# Mutations at the interface of a minibinder with a bacterial methyltransferase domain protein

The target was a bacterial methyltransferase type 11 domain-containing protein, with the sequence: MDWFLYLLEKLIHNLRLKLRSVSQITPNRFTNRKIIKLDLGCGGVKQKGFIGIDAILGPRVDLEYNLELGIPFPENSISEIYTSHFLEHLPDQKALFLLKEIKRVLKTNGKLTIVVPDLESSMQKFLKMSEKDKWSFGWQWIFGNQKKEYEFHKTGFSKNRIKNLLKKNKFKNIKIESSNKNIPSLIIRATI

The starting design was a minibinder of 64 residues: SREALRARIQRIKQDAQDVIADTQAVHDEVRDSGLSKPLERELQADINILKGIVAIANALLAAL

All structures and binding effects described here were inferred by computation, not observed in experiments.

## Helix 1 and the connecting loop

Introducing V19T/E29K into helix 1 of the binder raised its predicted affinity for the target. Threonine, similar in shape to valine, still lay against target R16 and added a hydrogen bond to it. K29 reversed the charge at its position but rested on target T26, as the glutamate had. The hydrogen bond offered a plausible explanation, although neither mutation was tested alone. This candidate became the reference, the design on which further mutations were made and against which they were judged.

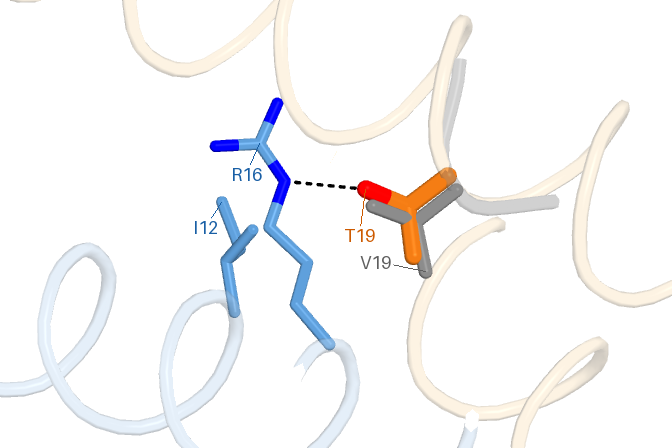
V19T beside target I12 and R16, with the old side chain in gray, the new one in orange and target residues in blue. Here and below, any dashes link polar atoms that lie close in one sampled model; the text goes by what most predictions agree on, which may be fewer bonds.

The computed effect of L35Y/E42I was unfavorable for binding. In the binder's loop, L35 had touched target I25 and P72, whereas the tyrosine met P27 and P72 and formed a hydrogen bond to the P72 backbone. In helix 2, I42 exchanged a salt bridge with target K18 for nonpolar contact with L69. Binder P38 also reached target E101, while binder V26 left target V22. Either mutation could have caused the decline, and neither was kept.

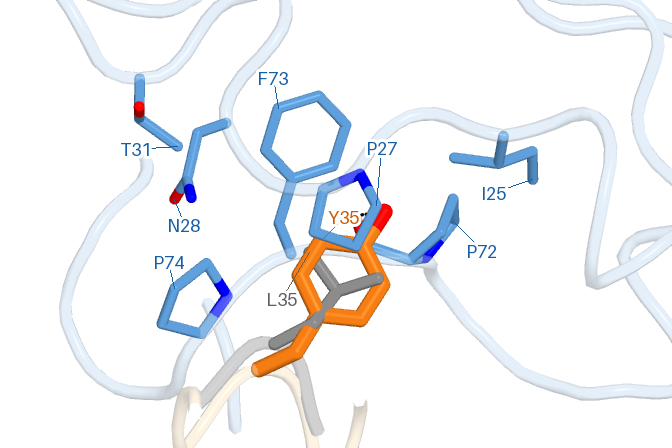
L35Y among target I25, P27, P72 and their neighbors.

L35I alone, when compared with the reference, produced tighter predicted binding. Isoleucine preserved the contacts with target I25 and P72 and added N28, although binder A16 drew away from target I12. The two side chains are equal in size and similarly hydrophobic, so branching closer to the backbone may have fitted this site better. L35I was carried forward.

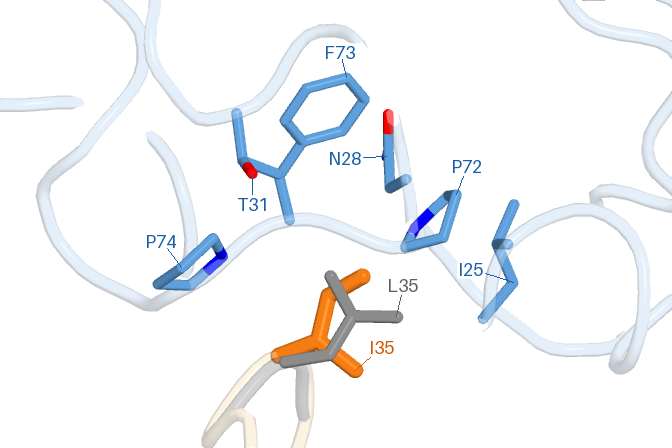
L35I with target I25, N28, T31, P72, F73 and P74.

Under R8W/I35Y, modelled binding was far worse. Binder R8, in helix 1, had formed salt bridges with target D2 and E9. Tryptophan lay across target D2, L5, Y6 and E9 and hydrogen-bonded to E9, but had no charge to offer. Y35 made hydrogen bonds to target N28 and the backbone of I25 and P72. Elsewhere, binder A16, I49 and L60 gained contacts, but V26 and L43 lost target V22, and K29 lost target T26. The added bulk apparently failed to repay the lost charge pairing and packing, and the reference stood.

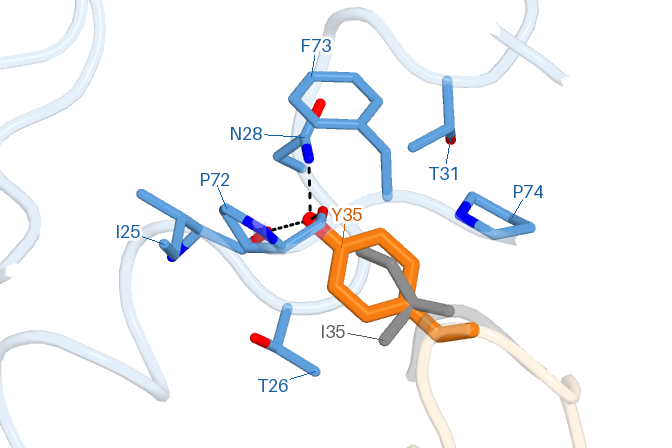
I35Y near target I25, T26, N28, T31 and P72.

With I35Y/P38V in the binder, the complex was predicted to be less stable. Here Y35 left target I25 and N28, settled against T31, P72, F73 and P74, and hydrogen-bonded through its backbone to R104. At the start of helix 2, V38 met target F97, whereas proline had touched R104. Binder V26, K29 and L43 again lost contacts. Tyrosine at position 35 had now appeared in three rejected candidates, suggesting that the ring was too large, although a second mutation always accompanied it.

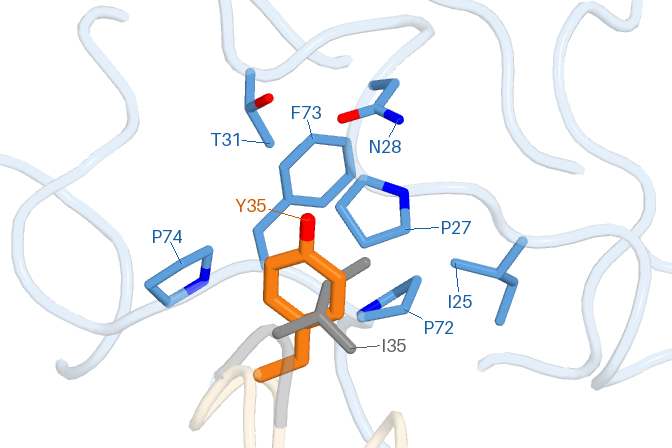
I35Y with target T31, P72, F73, P74 and nearby residues.

## Polar and small residues along the interface

Introducing D22E into helix 1 left the predicted affinity about the same. Both acidic side chains formed a salt bridge with target R16, whose flexibility presumably accommodated the extra methylene group. Binder E42 also gained packing against target K18, without evident benefit. The reference retained D22.

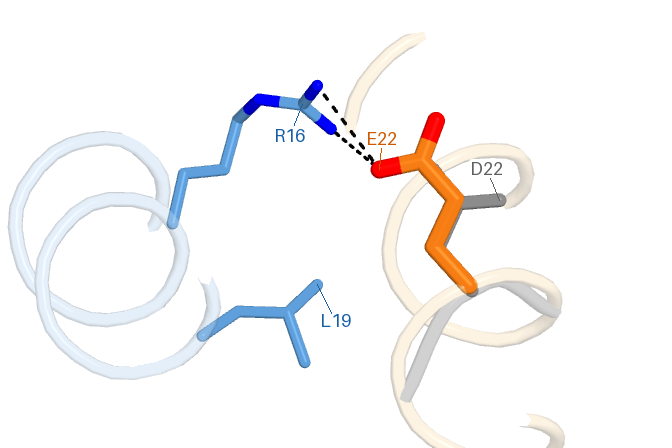
D22E beside target R16 and L19.

The computed effect of E42Q was favorable for binding. This helix 2 residue gave up its salt bridge with target K18 and instead formed a hydrogen bond to the backbone of target L69. An amide can donate a hydrogen bond, which a carboxylate cannot, and it costs less to remove from water. Either property might have outweighed the lost charge pair, particularly as binder D46 also paired with K18. E42Q joined the reference.

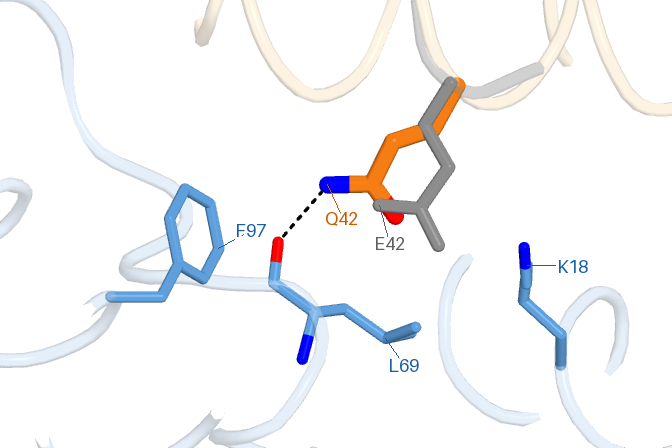
E42Q with target K18, L69 and F97.

A16R/S36A, when compared with the reference, produced far looser predicted binding. A16 in helix 1 had only grazed target I12, and S36 in the loop had lightly touched target I71, E101 and R104. The mutated binder could not be placed reliably on the target, so no new contacts could be interpreted. A long, charged arginine may have lacked room beside I12, but an effect of the loop mutation could not be excluded. Both were discarded.

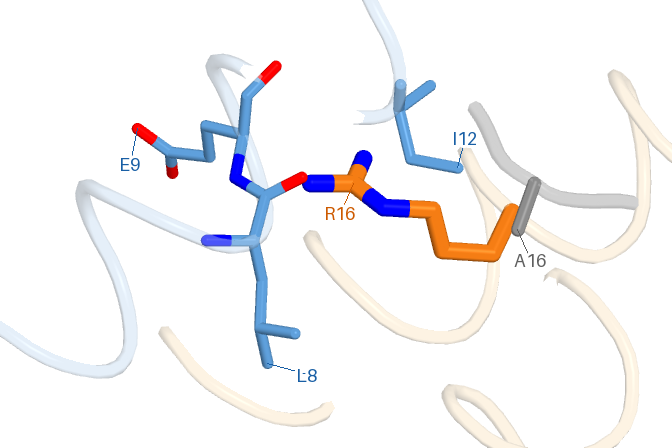
A16R near target L8, E9 and I12.

## The loop and the helix ends

Under I35N, modelled binding was far worse. In the reference, I35 nestled among target I25, N28, T31, P72 and F73, whereas asparagine held no consistent contact with the target. The binder shifted, its P38 leaving target R104 and its L43 leaving target V22. Because asparagine is polar and only somewhat smaller, this single mutation suggested that position 35 served as a hydrophobic anchor. Isoleucine was retained.

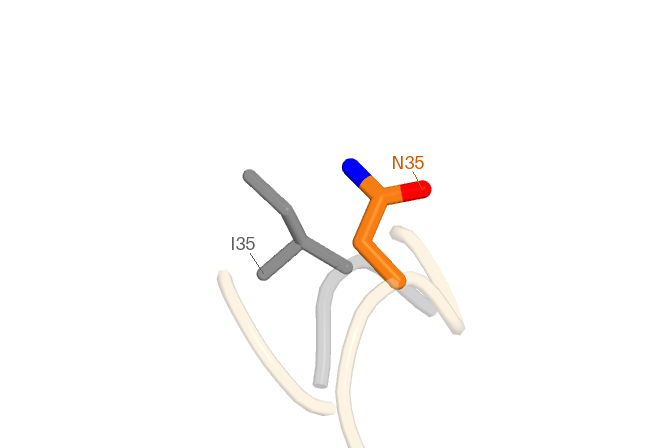
I35N, with the previous binder superimposed on the new pose and no target residue near enough to be drawn.

Once the binder acquired V30R/L60N, the complex was predicted to be much less stable. V30, late in helix 1, had brushed target V22, I25 and T26, while the arginine lay against L69. In helix 2, L60 had skimmed target M1, F4 and L5, and asparagine stayed near only M1. Binder V26, K29 and I35 lost target V22, T26 and N28, respectively. Polar groups at these hydrophobic positions may have disturbed the binder's seating or its own fold, and the candidate was dropped.

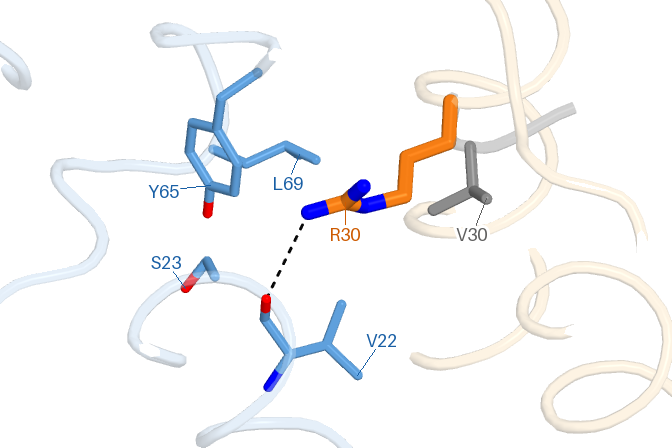
V30R near target V22, S23, Y65 and L69, with the previous binder superimposed on the new pose.

## The nonpolar faces of the helices

Introducing I12A into helix 1 kept the predicted affinity roughly level. The isoleucine had rested on target L5, L8 and E9, whereas alanine made only glancing contact with target E9 and I12. Binder R8 gained packing against E9, and binder D15 lost target I12. The contacts did not explain why so much side chain was dispensable. The mutation was not adopted.

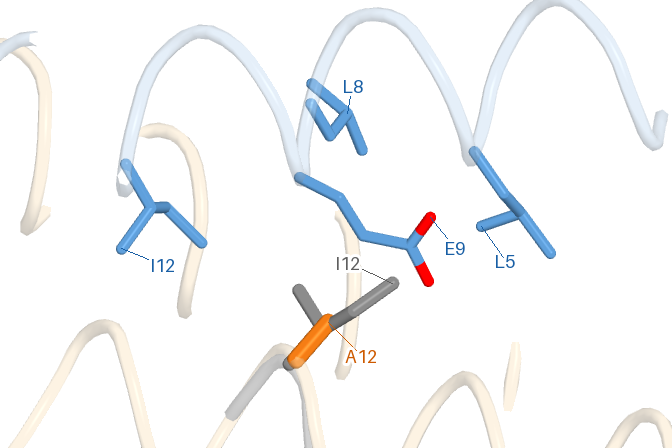
Binder mutation I12A opposite target L5, L8, E9 and I12.

The computed effect of L43Y, in helix 2, was strongly unfavorable for binding. Tyrosine kept the leucine's contact with target V22 and extended to L19, but binder K29, I35 and D46 lost packing against target T26, N28 and K18, respectively. The ring probably acted as a wedge, enlarging one contact at the expense of those around it. The reference kept L43.

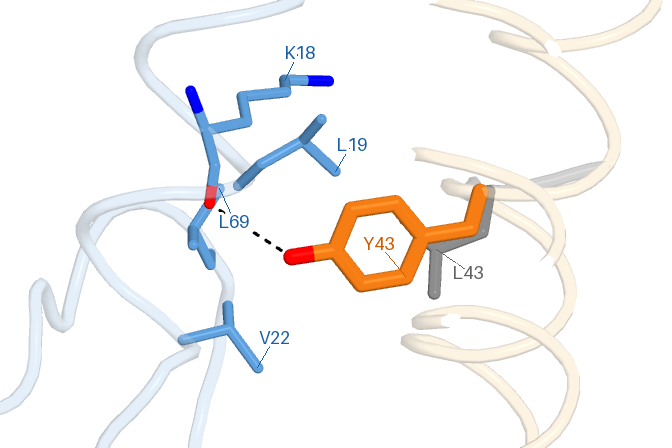
L43Y among target K18, L19, V22 and L69.

I49A, when compared with the reference, produced essentially equivalent predicted binding. Shortening this helix 2 side chain removed its contact with target L11, and binder L43 also slipped from target V22. The tolerance suggested that I49 contributed little, but the reference was left unchanged.

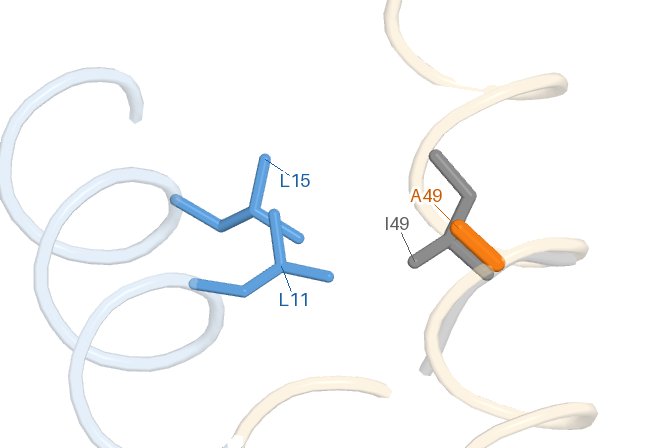
I49A opposite target L11 and L15.

Under I53L, one turn further along helix 2, modelled binding was largely unaffected. Leucine kept target I12 and traded L11 for L8, while binder I35 lost target F73 and binder I49 lost target L11. This nonpolar stretch of the target helix seemed to accept either isomer, and I53 remained in place.

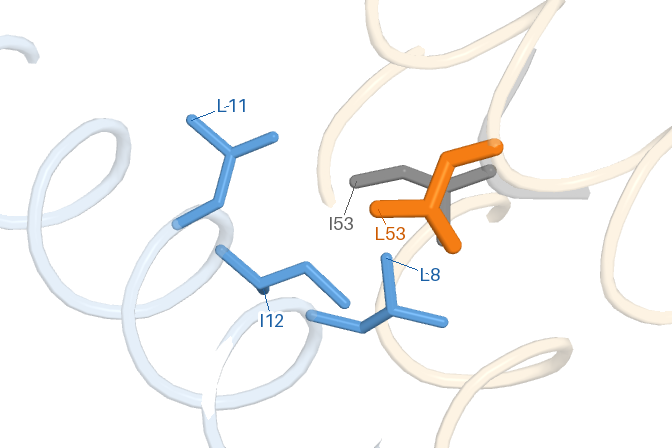
I53L against target L8, L11 and I12.

## Contacts along the target's helical surface

With T19E/L39V in the binder, the complex was expected to be far less stable. E19 replaced the threonine's hydrogen bond to target R16 with a salt bridge. In helix 2, L39 had sat against target V22, whereas the shorter valine scarcely reached V22, Y65 and L69. Binder V26 moved from target V22 to S23, and binder K29 and I35 lost target T26 and I25, respectively. The new charge pair thus came with a loss of packing near the loop, for which either mutation could have been responsible. Neither was kept.

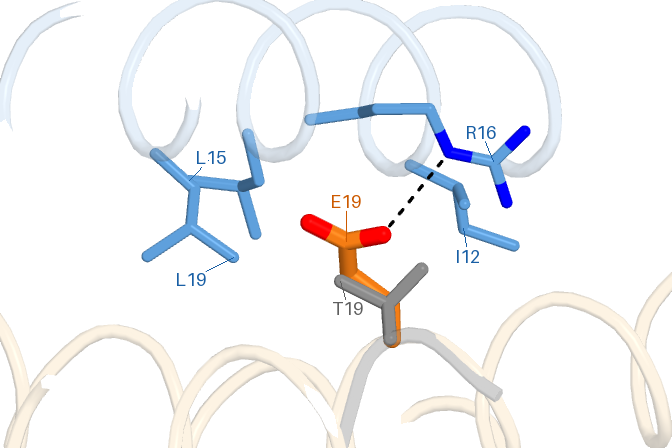
T19E beside target I12, L15, R16 and L19.

Introducing K29M into helix 1 lowered the predicted affinity. Lysine had lain against target T26, while methionine made only faint contact with target I25. A new hydrogen bond from binder Q42 to target K18 evidently did not compensate. Since the original glutamate had also reached T26, a long polar side chain may have suited this position better than a nonpolar one. K29 was retained.

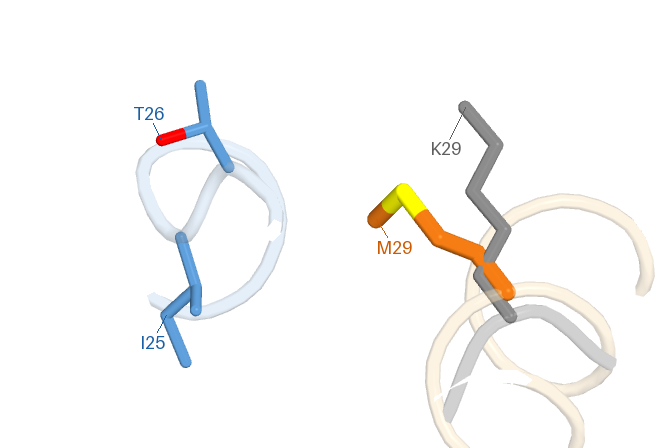
K29M near target I25 and T26.

The computed effect of A16S/L43A was unfavorable for binding. S16, like alanine, only grazed target I12, and binder D15 lost its contact with that residue. A43 no longer reached target V22 or any other steady partner. A gap left by the leucine was a reasonable explanation, though the serine's share was unknown. The candidate was set aside.

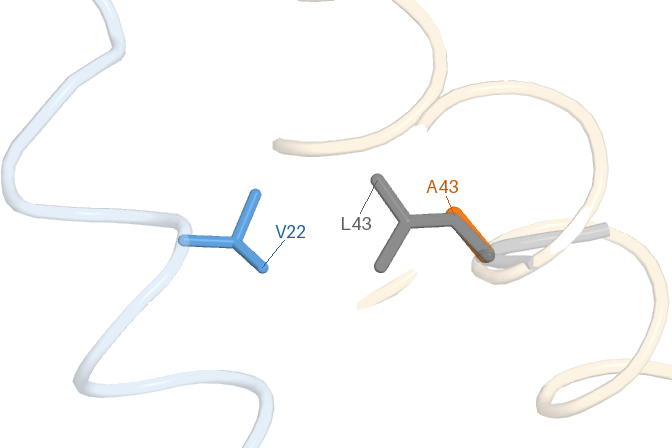
L43A opposite target V22.

L43I/I53E, when compared with the reference, produced looser predicted binding. I43 kept only a marginal contact with target V22. E53 lay against target L8, L11 and I12, much where isoleucine had been, but placed a carboxylate among nonpolar side chains. Binder K29 and I35 also lost target T26 and F73, respectively. Poorer fit at position 43 and the cost of burying a charge at 53 were both possible causes, and the reference stood.

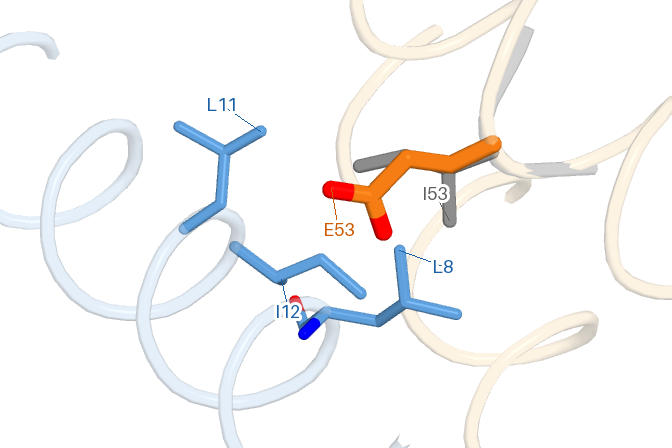
I53E against target L8, L11 and I12.

## The interface as a whole

The best design carried V19T/E29K/L35I/E42Q. It was predicted to bind far better than the starting design, and its interface was modelled with confidence.

Its sequence was: SREALRARIQRIKQDAQDTIADTQAVHDKVRDSGISKPLERQLQADINILKGIVAIANALLAAL

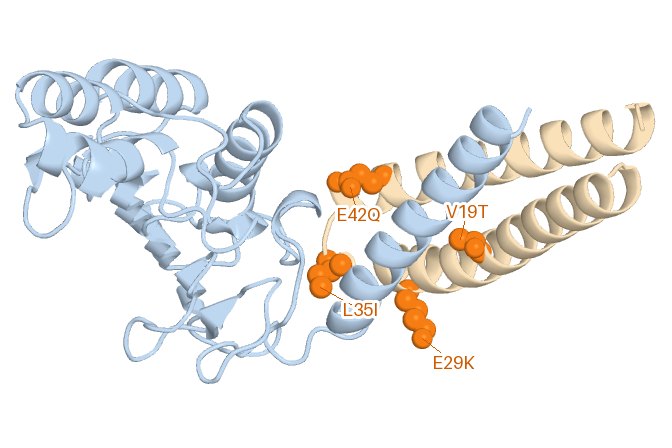
The final complex, with the target in pale blue, the binder in pale orange and side chains that differ from the starting design as orange spheres.

The predictions favored a binder anchored by a compact hydrophobic side chain, preferably isoleucine, at loop position 35, between target I25 and P72. Nearby, binder V26, L39 and L43 covered target V22, and no replacement tried at position 43 matched leucine. The favored polar residues were a neutral Q42, bonded to the backbone of target L69, and K29 against target T26. Support for T19 at target R16, and for R8 at target D2 and E9, came only from paired mutations. Binder positions 12 and 49 tolerated alanine, 22 accepted either acid, and 53 accepted leucine.

The predictions most clearly disfavored a polar asparagine at binder position 35 and a bulky tyrosine at 43. With less certainty, they also argued against tyrosine at 35 and charges at 16, 30 or 53. New hydrogen bonds or salt bridges did not rescue candidates that lost packing around target V22, I25 and T26, so the designs predicted to bind best were those that added polar contacts while leaving that surface closely covered.